Designing a nanobody against a CopG domain protein

A tryptophan on a helix, with a methionine and several glutamates nearby, marks this site on the ribbon-helix-helix CopG domain-containing protein from Thermoanaerobacteraceae. The binder is a 116-residue nanobody, numbered sequentially rather than by an antibody scheme. All structures and effects below come from computational prediction, not from measurement.

Target sequence: MRKQKQFWTVVSERTFQRLRELSEETGMTITKVMLWILFEQFDYSTEIRNDYTFTTAKGHKIVAKVTDEELEKLQDLAQKHLMSVSRLVRNILYTYFFKKSE

Starting nanobody: QVQLVESGGGLVQPRGSLRLSCAASGFIFDIGAESWYRQAPGKEREMVSTIVLRTGRTNYSDSVKGRFTISRDNAKNTVYLHMNSLKPEDTAVYYCNALTEDGFPWGQGTQVTVSS

Co-folded model of the target and the binder:
Amino acid sequence: MRKQKQFWTVVSERTFQRLRELSEETGMTITKVMLWILFEQFDYSTEIRNDYTFTTAKGHKIVAKVTDEELEKLQDLAQKHLMSVSRLVRNILYTYFFKKSE
Amino acid sequence: QVQLVESGGGLVQPRGSLRLSCAASGFIFDIGAESWYRQAPGKEREMVSTIVLRTGRTNYSDSVKGRFTISRDNAKNTVYLHMNSLKPEDTAVYYCNALTEDGFPWGQGTQVTVSS
């Protein structure tokens, strides 16, 4: 694996707990689960939410090593959505775990 | 390394049923997850269903909920996708994919064609 790049995100306590639960269920690290969601599971036809309250000081920081290609995909998406990679990833994870009707 | 082989694709009539299989070889236990994806001509690949291997918990895309069922036979290291009420829109190459310790391996795909 040529994982020579990294990105950071900060997620809410709610999102972090869902990542922990899925990590425990699958037996995989939190970072691996997050990357699986970002690159394999998330339905990018879904509207990415930004309609919730988040305070970075109370969040959980996650650092992930990625390939150049994986980082470029995230950067391109972030540019299309007019936000940082950190904010994009946080919003994708929130959207993945918490549908508006829930 | 985990290797995944899909089978069970074919030609089927509308409202018909089909069962796809994803056989895993190499190393696999009750950890990780297995997923089905599909890609129709000219479209991006989309997730169809996933199963968490240890717990059996399942997830489905909205487009297949109520029509498709994912299941696993632990003894055979095989995950199935039971497809019912098939529509021409379900025509695609179906791939299986896994969340493993070593990455996210893919199978080669199996063609499903629903006649119109």
């Amino acid at each position: 694996m040529r994982k020579q790049k990294q990105f950071w995100t900060v997620v809410s306590e709610r999102t972090f707990q869902r990542l922990r639960e899925l990590s425990e269920e699958t037996g995989m690290t939190i970072t691996k689960v997050m990357l699986w969601i970002l690159f394999e599971q998330f339905d990018y036809s879904t509207e990415i939410r930004n309609d919730y309250t988040f305070t970075t000081a109370k969040g959980h920081k996650i650092v992930a090593k990625v390939t150049d290609e994986e980082l470029e995909k995230l950067q391109d998406l972030a540019q299309k959505h007019l936000m940082s990679v950190s904010r994009l990833v946080r919003n994708i994870l929130y959207t993945y775990f918490f549908k508006k009707s829930e | 390394q985990v290797q995944l082989v899909e089978s069970g694709g074919g030609l089927v009539q509308p409202r018909g049923s089909l069962r796809l299989s994803c056989a895993a070889s190499g190393f696999i236990f009750d950890i990780g997850a297995e997923s089905w994806y599909r890609q129709a001509p000219g479209k991006e690949r989309e997730m169809v269903s996933t199963i968490v291997l240890r717990t059996g918990r399942t997830n489905y895309s909205d487009s297949v909920k109520g029509r498709f069922t994912i299941s696993r036979d632990n003894a055979k290291n095989t995950v199935y996708l039971h497809m019912n009420s098939l529509k021409p829109e379900d025509t695609a190459v179906y791939y299986c994919n896994a969340l493993t310790e070593d990455g996210f391996p893919w199978g080669q795909g199996t063609q499903v064609t629903v006649s119109s």

At the start, the binder's CDR3 lies against target Met28, Lys32 and Trp36, its CDR2 gathers around target Glu25, and its Ser35 and Tyr37 hydrogen-bond to target Gln41. Each mutant is made from, and compared with, the best design so far, called the reference.

(1) With A33S+F104Y, the predicted interaction with the target suffers greatly. In the reference, binder Ala33 and Phe104 both rest on target Trp36. Each change adds a hydroxyl, which may be costly to bury there, but the mutant cannot be placed reliably, so its contacts are unknown.

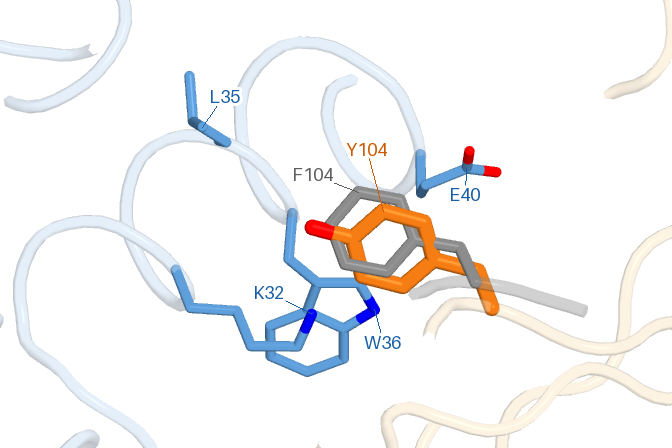
F104Y beside target Lys32, Leu35, Trp36 and Glu40, with the old side chain gray, the new one orange and target residues blue. These views use one predicted model apiece and draw its polar contacts as dashes; a bond that most other predictions lack is treated as absent in the text.

(2) Judged against the reference, V52I+L99F confers improved predicted binding. Binder Ile52 keeps valine's contact with target Glu25 and adds Thr26. Binder Phe99 covers target Thr26, Met28, Lys32 and Trp36, as leucine does, and also reaches Val33. Elsewhere, binder Asn97 gains a hydrogen bond to target Glu40, while binder Phe104 leaves Lys32. The larger nonpolar side chains probably fill the interface better, and both carry forward in the new reference.

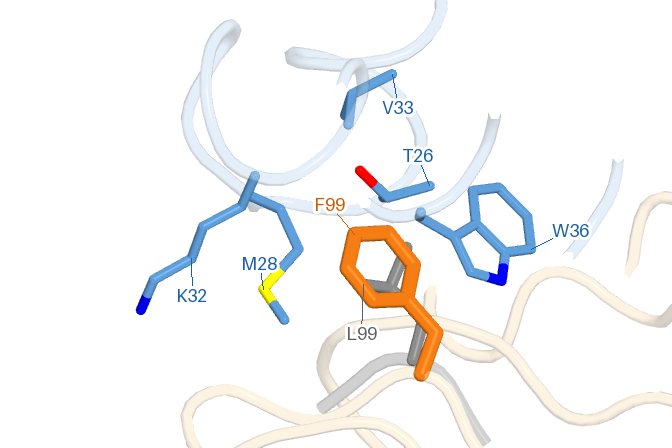
L99F among target Thr26, Met28, Lys32, Val33 and Trp36.

(3) For A33P+N97S, the computed effect is unfavorable for binding. Binder Pro33 touches target Thr26 and Met28 as well as Trp36, but binder Phe99 loses Thr26 and Val33, suggesting that proline crowds it. The shorter Ser97 also gives up the hydrogen bond to target Glu40.

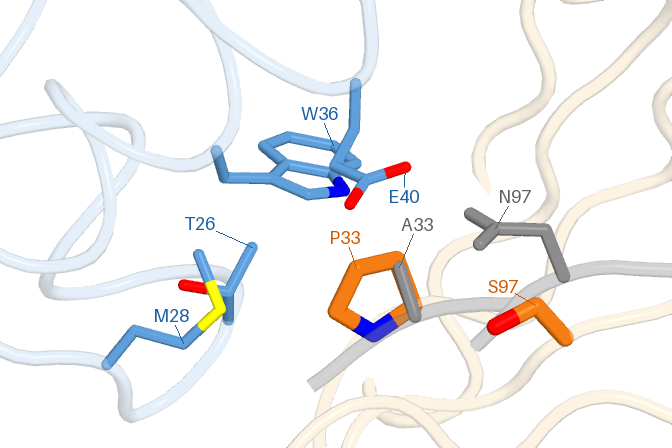
A33P+N97S with target Thr26, Met28, Trp36 and Glu40.

(4) R54P+F104E is likely a setback. Binder Pro54 loses arginine's hydrogen bond to the target Glu24 backbone. Binder Glu104 trades the ring's contacts with target Leu35, Trp36 and Glu40 for a salt bridge to Lys32. Binder Arg45 also pairs with Glu40, but the new charge pairs apparently do not repay the losses.

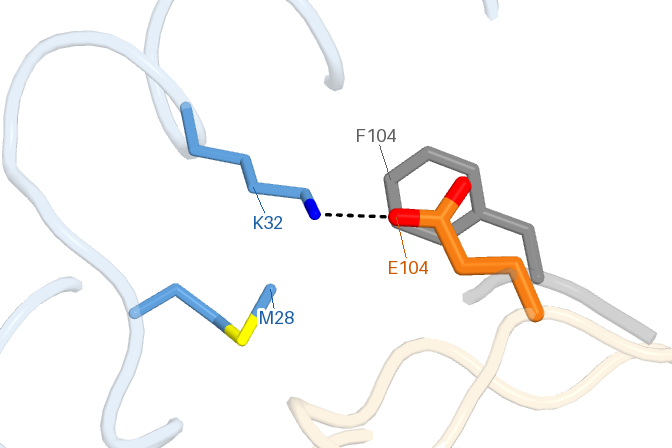
F104E near target Met28 and Lys32, with the old binder laid onto the new pose.

(5) With G32A+T100A, the modelled interaction benefits. Binder Ala32 nestles against target Thr26 and Met28, replacing glycine's backbone hydrogen bond to Thr26, while binder Ile31 leaves Met28. Binder position 100 only grazes Met28 before and after. The added methyl at 32 is the more visible explanation, though neither change is tested alone. Both join the reference.

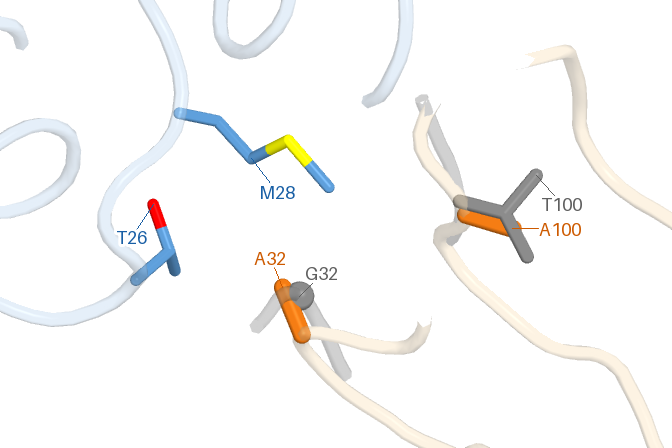
G32A+T100A beside target Thr26 and Met28.

(6) Against this reference, A32F+I52L confers greatly diminished predicted binding. No dependable pose emerges. Binder Ala32 sits directly against target Thr26 and Met28, where a phenyl ring may not fit, and leucine's different branching at 52 may spoil the contact with target Glu25 and Thr26.

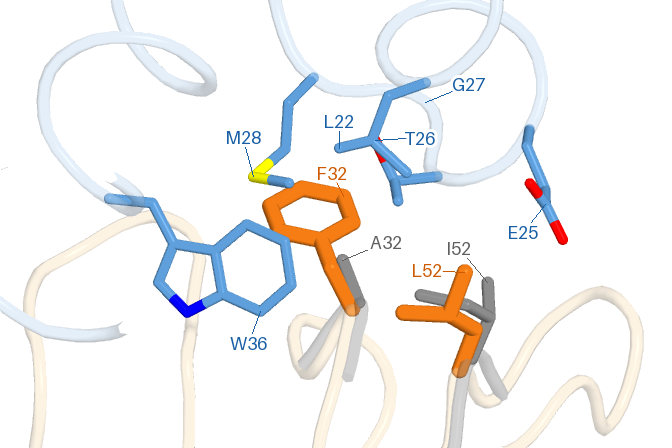
A32F+I52L with target Leu22, Glu25, Thr26, Met28 and Trp36.

(7) The computed effect of A33S+F99L is strongly unfavorable. Binder Leu99 no longer reaches target Val33, and binder Ser33 keeps alanine's contact with target Trp36 but brings a polar group to it. New hydrogen bonds from binder Arg54 and Ala100 do not rescue the mutant. These modest contact shifts hardly explain so large a drop.

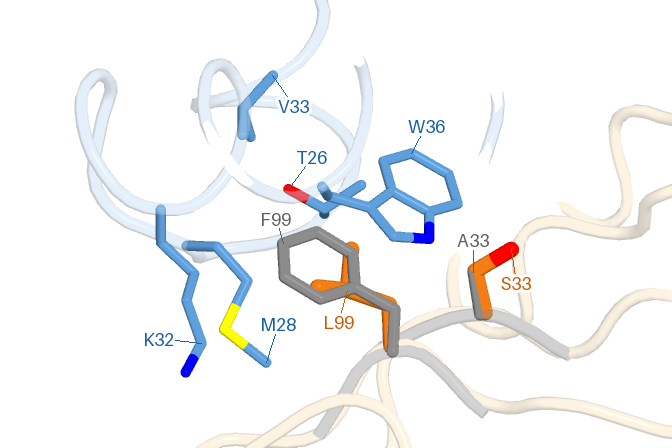
A33S+F99L among target Thr26, Met28, Lys32, Val33 and Trp36.

(8) A33L+F99P is likely a major setback. Binder Leu33 still meets target Trp36, but Pro99 retains only Met28 and Trp36 from phenylalanine's broad footprint. Hydrogen bonds from binder Tyr37 and Asn97 to target Glu40 also disappear. Proline may reshape CDR3, and extra bulk at 33 may push the helix away.

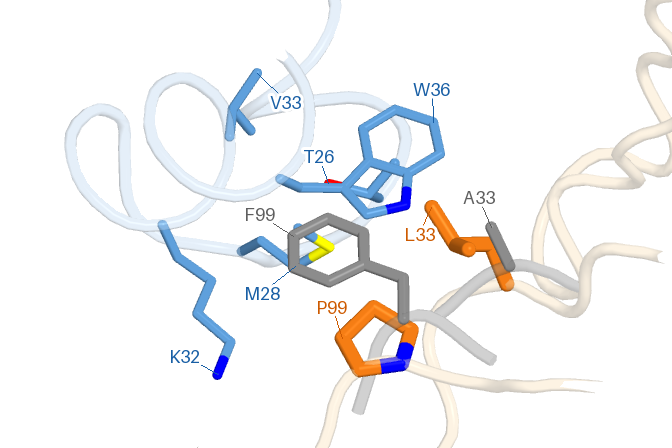
A33L+F99P facing target Thr26, Met28, Lys32, Val33 and Trp36.

(9) With S35N+F99Q, the predicted interaction suffers severely. The complex is too uncertain to read, so only the old contacts guide us. Glutamine at binder position 99 would put a polar amide against target Met28, Val33 and Trp36, and asparagine may be too long to repeat binder Ser35's hydrogen bond to target Gln41.

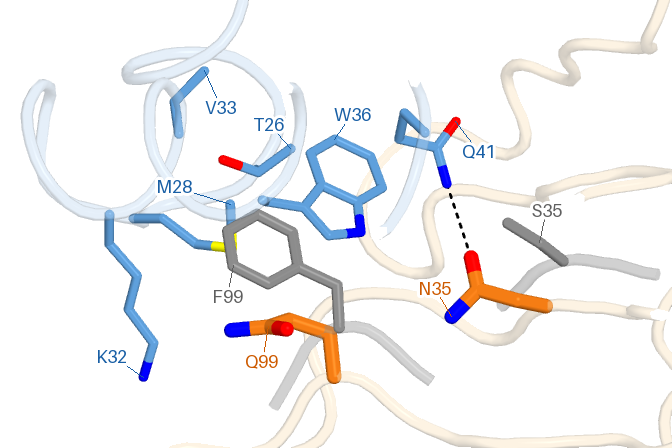
S35N+F99Q with target Met28, Val33, Trp36 and Gln41.

(10) Compared with the reference, N97F+F104M confers diminished predicted binding. Binder Phe97 leans on target Glu40 but cannot hydrogen-bond to it as asparagine does. Binder Met104 loses target Leu35 and merely brushes Trp36 and Glu40. A flexible nonpolar chain seems a poor substitute for the flat ring here.

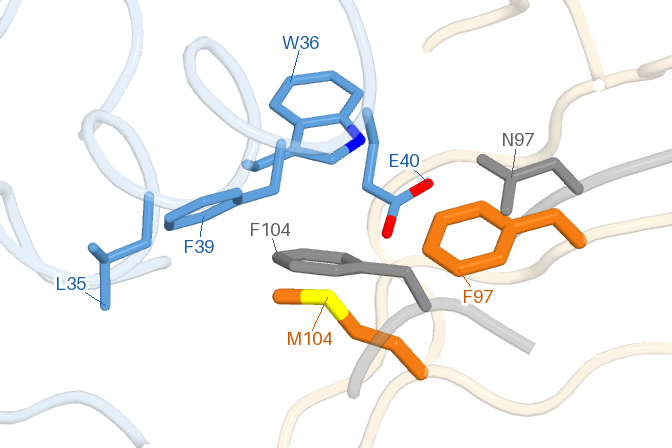
N97F+F104M beside target Leu35, Trp36, Phe39 and Glu40.

(11) For S35K+R57F, the modelled effect is highly unfavorable for binding. The mutant finds no convincing placement. Phenylalanine cannot make binder Arg57's salt bridge with target Glu25, and a long, charged lysine probably lacks room where binder Ser35 meets target Gln41.

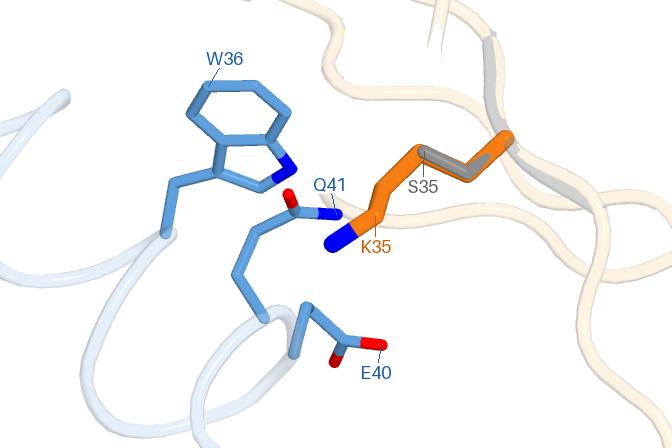
S35K near target Trp36, Glu40 and Gln41, with the mutant laid onto the reference pose.

(12) F99L+E101M is predicted to be a setback. Binder Leu99 again falls short of target Val33. Binder Met101 keeps the contact with target Met28 and the backbone hydrogen bond to Lys32, but loses glutamate's salt bridge to that lysine. Hydrogen bonds elsewhere are both gained and lost. Mutant 7 shares F99L and fares much worse, suggesting that A33S costs more than E101M.

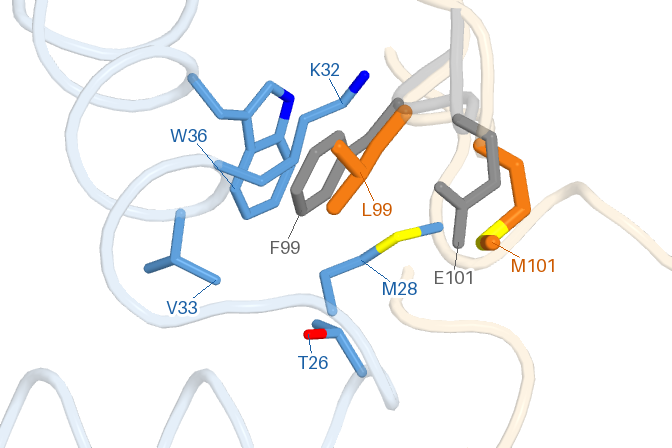
F99L+E101M among target Thr26, Met28, Lys32, Val33 and Trp36.

(13) With A32L+R57H, the computed interaction suffers badly. There is no trustworthy pose to inspect. Leucine may overfill binder Ala32's space against target Thr26 and Met28, while histidine, shorter and mostly neutral, is unlikely to preserve binder Arg57's salt bridge to target Glu25.

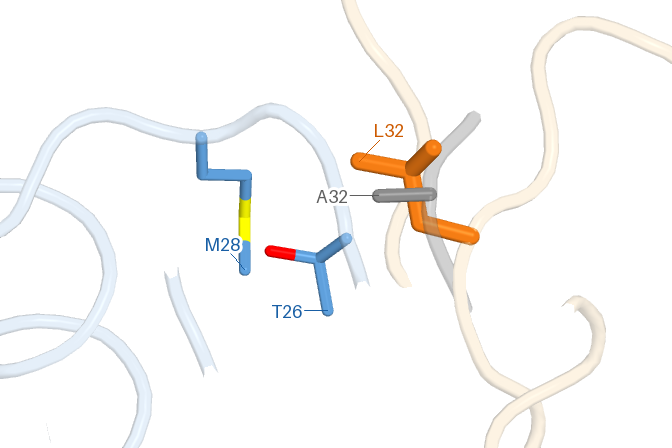
A32L beside target Thr26 and Met28.

(14) Relative to the reference, R54T+F104G confers much weaker predicted binding. The binder's position is again unresolved. Glycine removes the whole ring that covers target Leu35, Trp36 and Glu40, and threonine is probably too short to reach the target Glu24 backbone as binder Arg54 does.

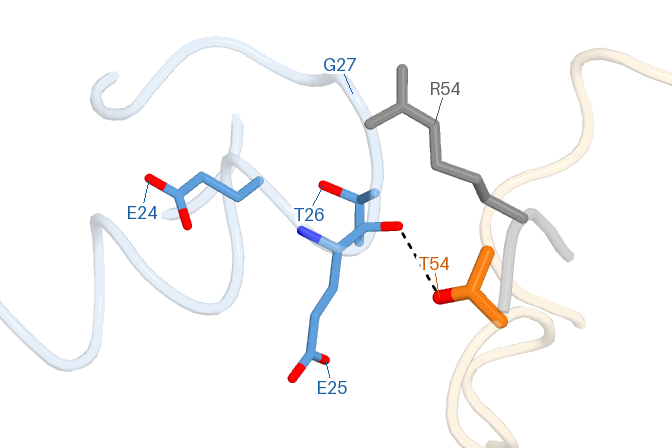
R54T near target Glu24, Glu25, Thr26 and Gly27.

(15) The expected effect of I52Y+R57K is strongly unfavorable for binding. Binder Tyr52 keeps target Glu25 and Thr26 and adds Leu22 and Trp36, yet binder Lys57 scarcely reaches Glu25 and the salt bridge is gone. Binder Asn97 also loses its bond to target Glu40. Positive charge alone may not replace arginine's reach, or the bulky tyrosine may displace its neighbors.

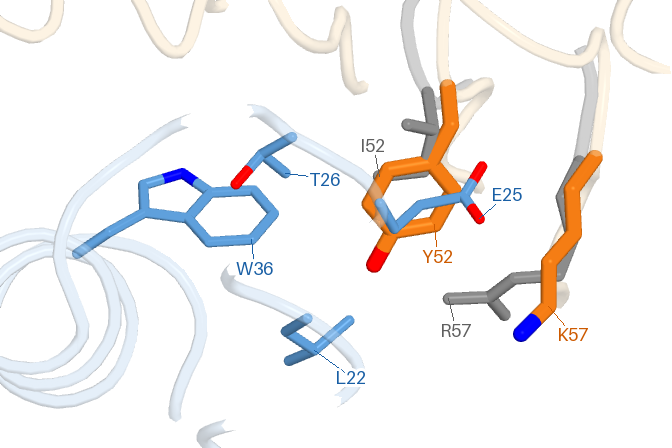
I52Y+R57K with target Leu22, Glu25, Thr26 and Trp36.

(16) A32S+I52K is likely a large setback. In the reference, binder Ala32 and Ile52 both present nonpolar surfaces to target Thr26. Lysine might seem a good match for target Glu25, but burying its charge and a serine hydroxyl could cost more than it returns. Without a reliable pose, this remains an inference.

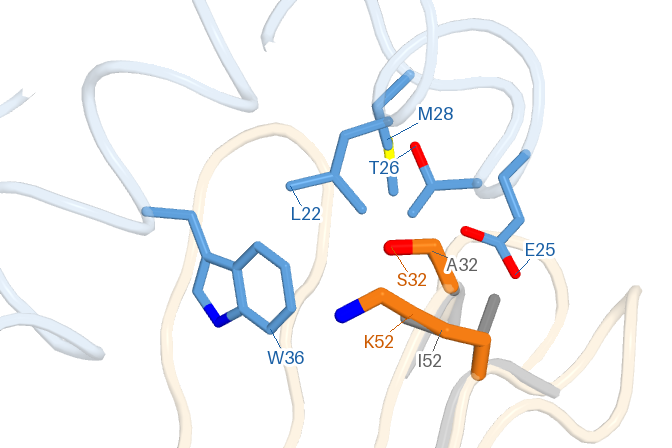
A32S+I52K near target Leu22, Glu25, Thr26, Met28 and Trp36, with the mutant laid onto the reference pose.

The best design overall is mutant 5, which carries G32A+V52I+L99F+T100A. It is predicted to bind far better than the starting nanobody, although confidence in its modelled interface is only moderate.

Final nanobody: QVQLVESGGGLVQPRGSLRLSCAASGFIFDIAAESWYRQAPGKEREMVSTIILRTGRTNYSDSVKGRFTISRDNAKNTVYLHMNSLKPEDTAVYYCNAFAEDGFPWGQGTQVTVSS

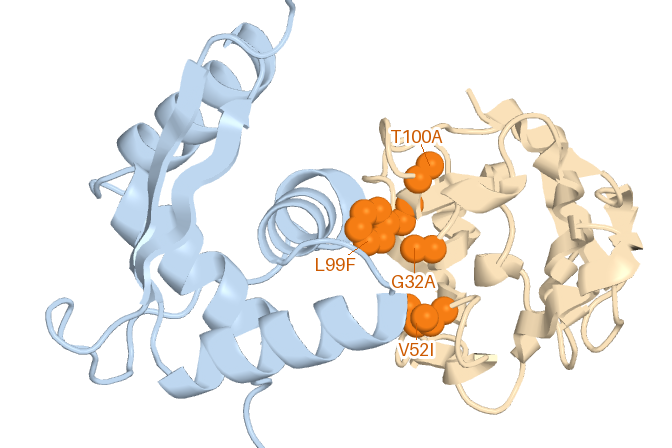
The whole final complex, with the target pale blue, the binder pale orange and side chains that differ from the start as orange spheres.

What does this target want from a binder? Because every mutant carries paired changes, preferences at single positions are inferred. The predictions favor a closely fitted nonpolar center, with binder Phe99 spanning target Thr26, Met28, Lys32, Val33 and Trp36, and binder Phe104 covering Leu35, Trp36 and Glu40. Beside these rings they favor small alanines at binder positions 32 and 33, and isoleucine at 52 against target Glu25 and Thr26.

Around that center, the predictions favor keeping specific polar partners: binder Arg57 for target Glu25, Arg54 for the Glu24 backbone, Glu101 for Lys32, Asn97 for Glu40 and Ser35 for Gln41. Binder Tyr37, Thr50, Thr55 and Trp106 add hydrogen bonds but are never varied. The predictions disfavor bulky or polar residues at 32 and 33, leucine, tyrosine or lysine at 52, prolines at the contact positions tried, and replacement of either phenylalanine or of Arg57, even when the mutant gains contacts elsewhere.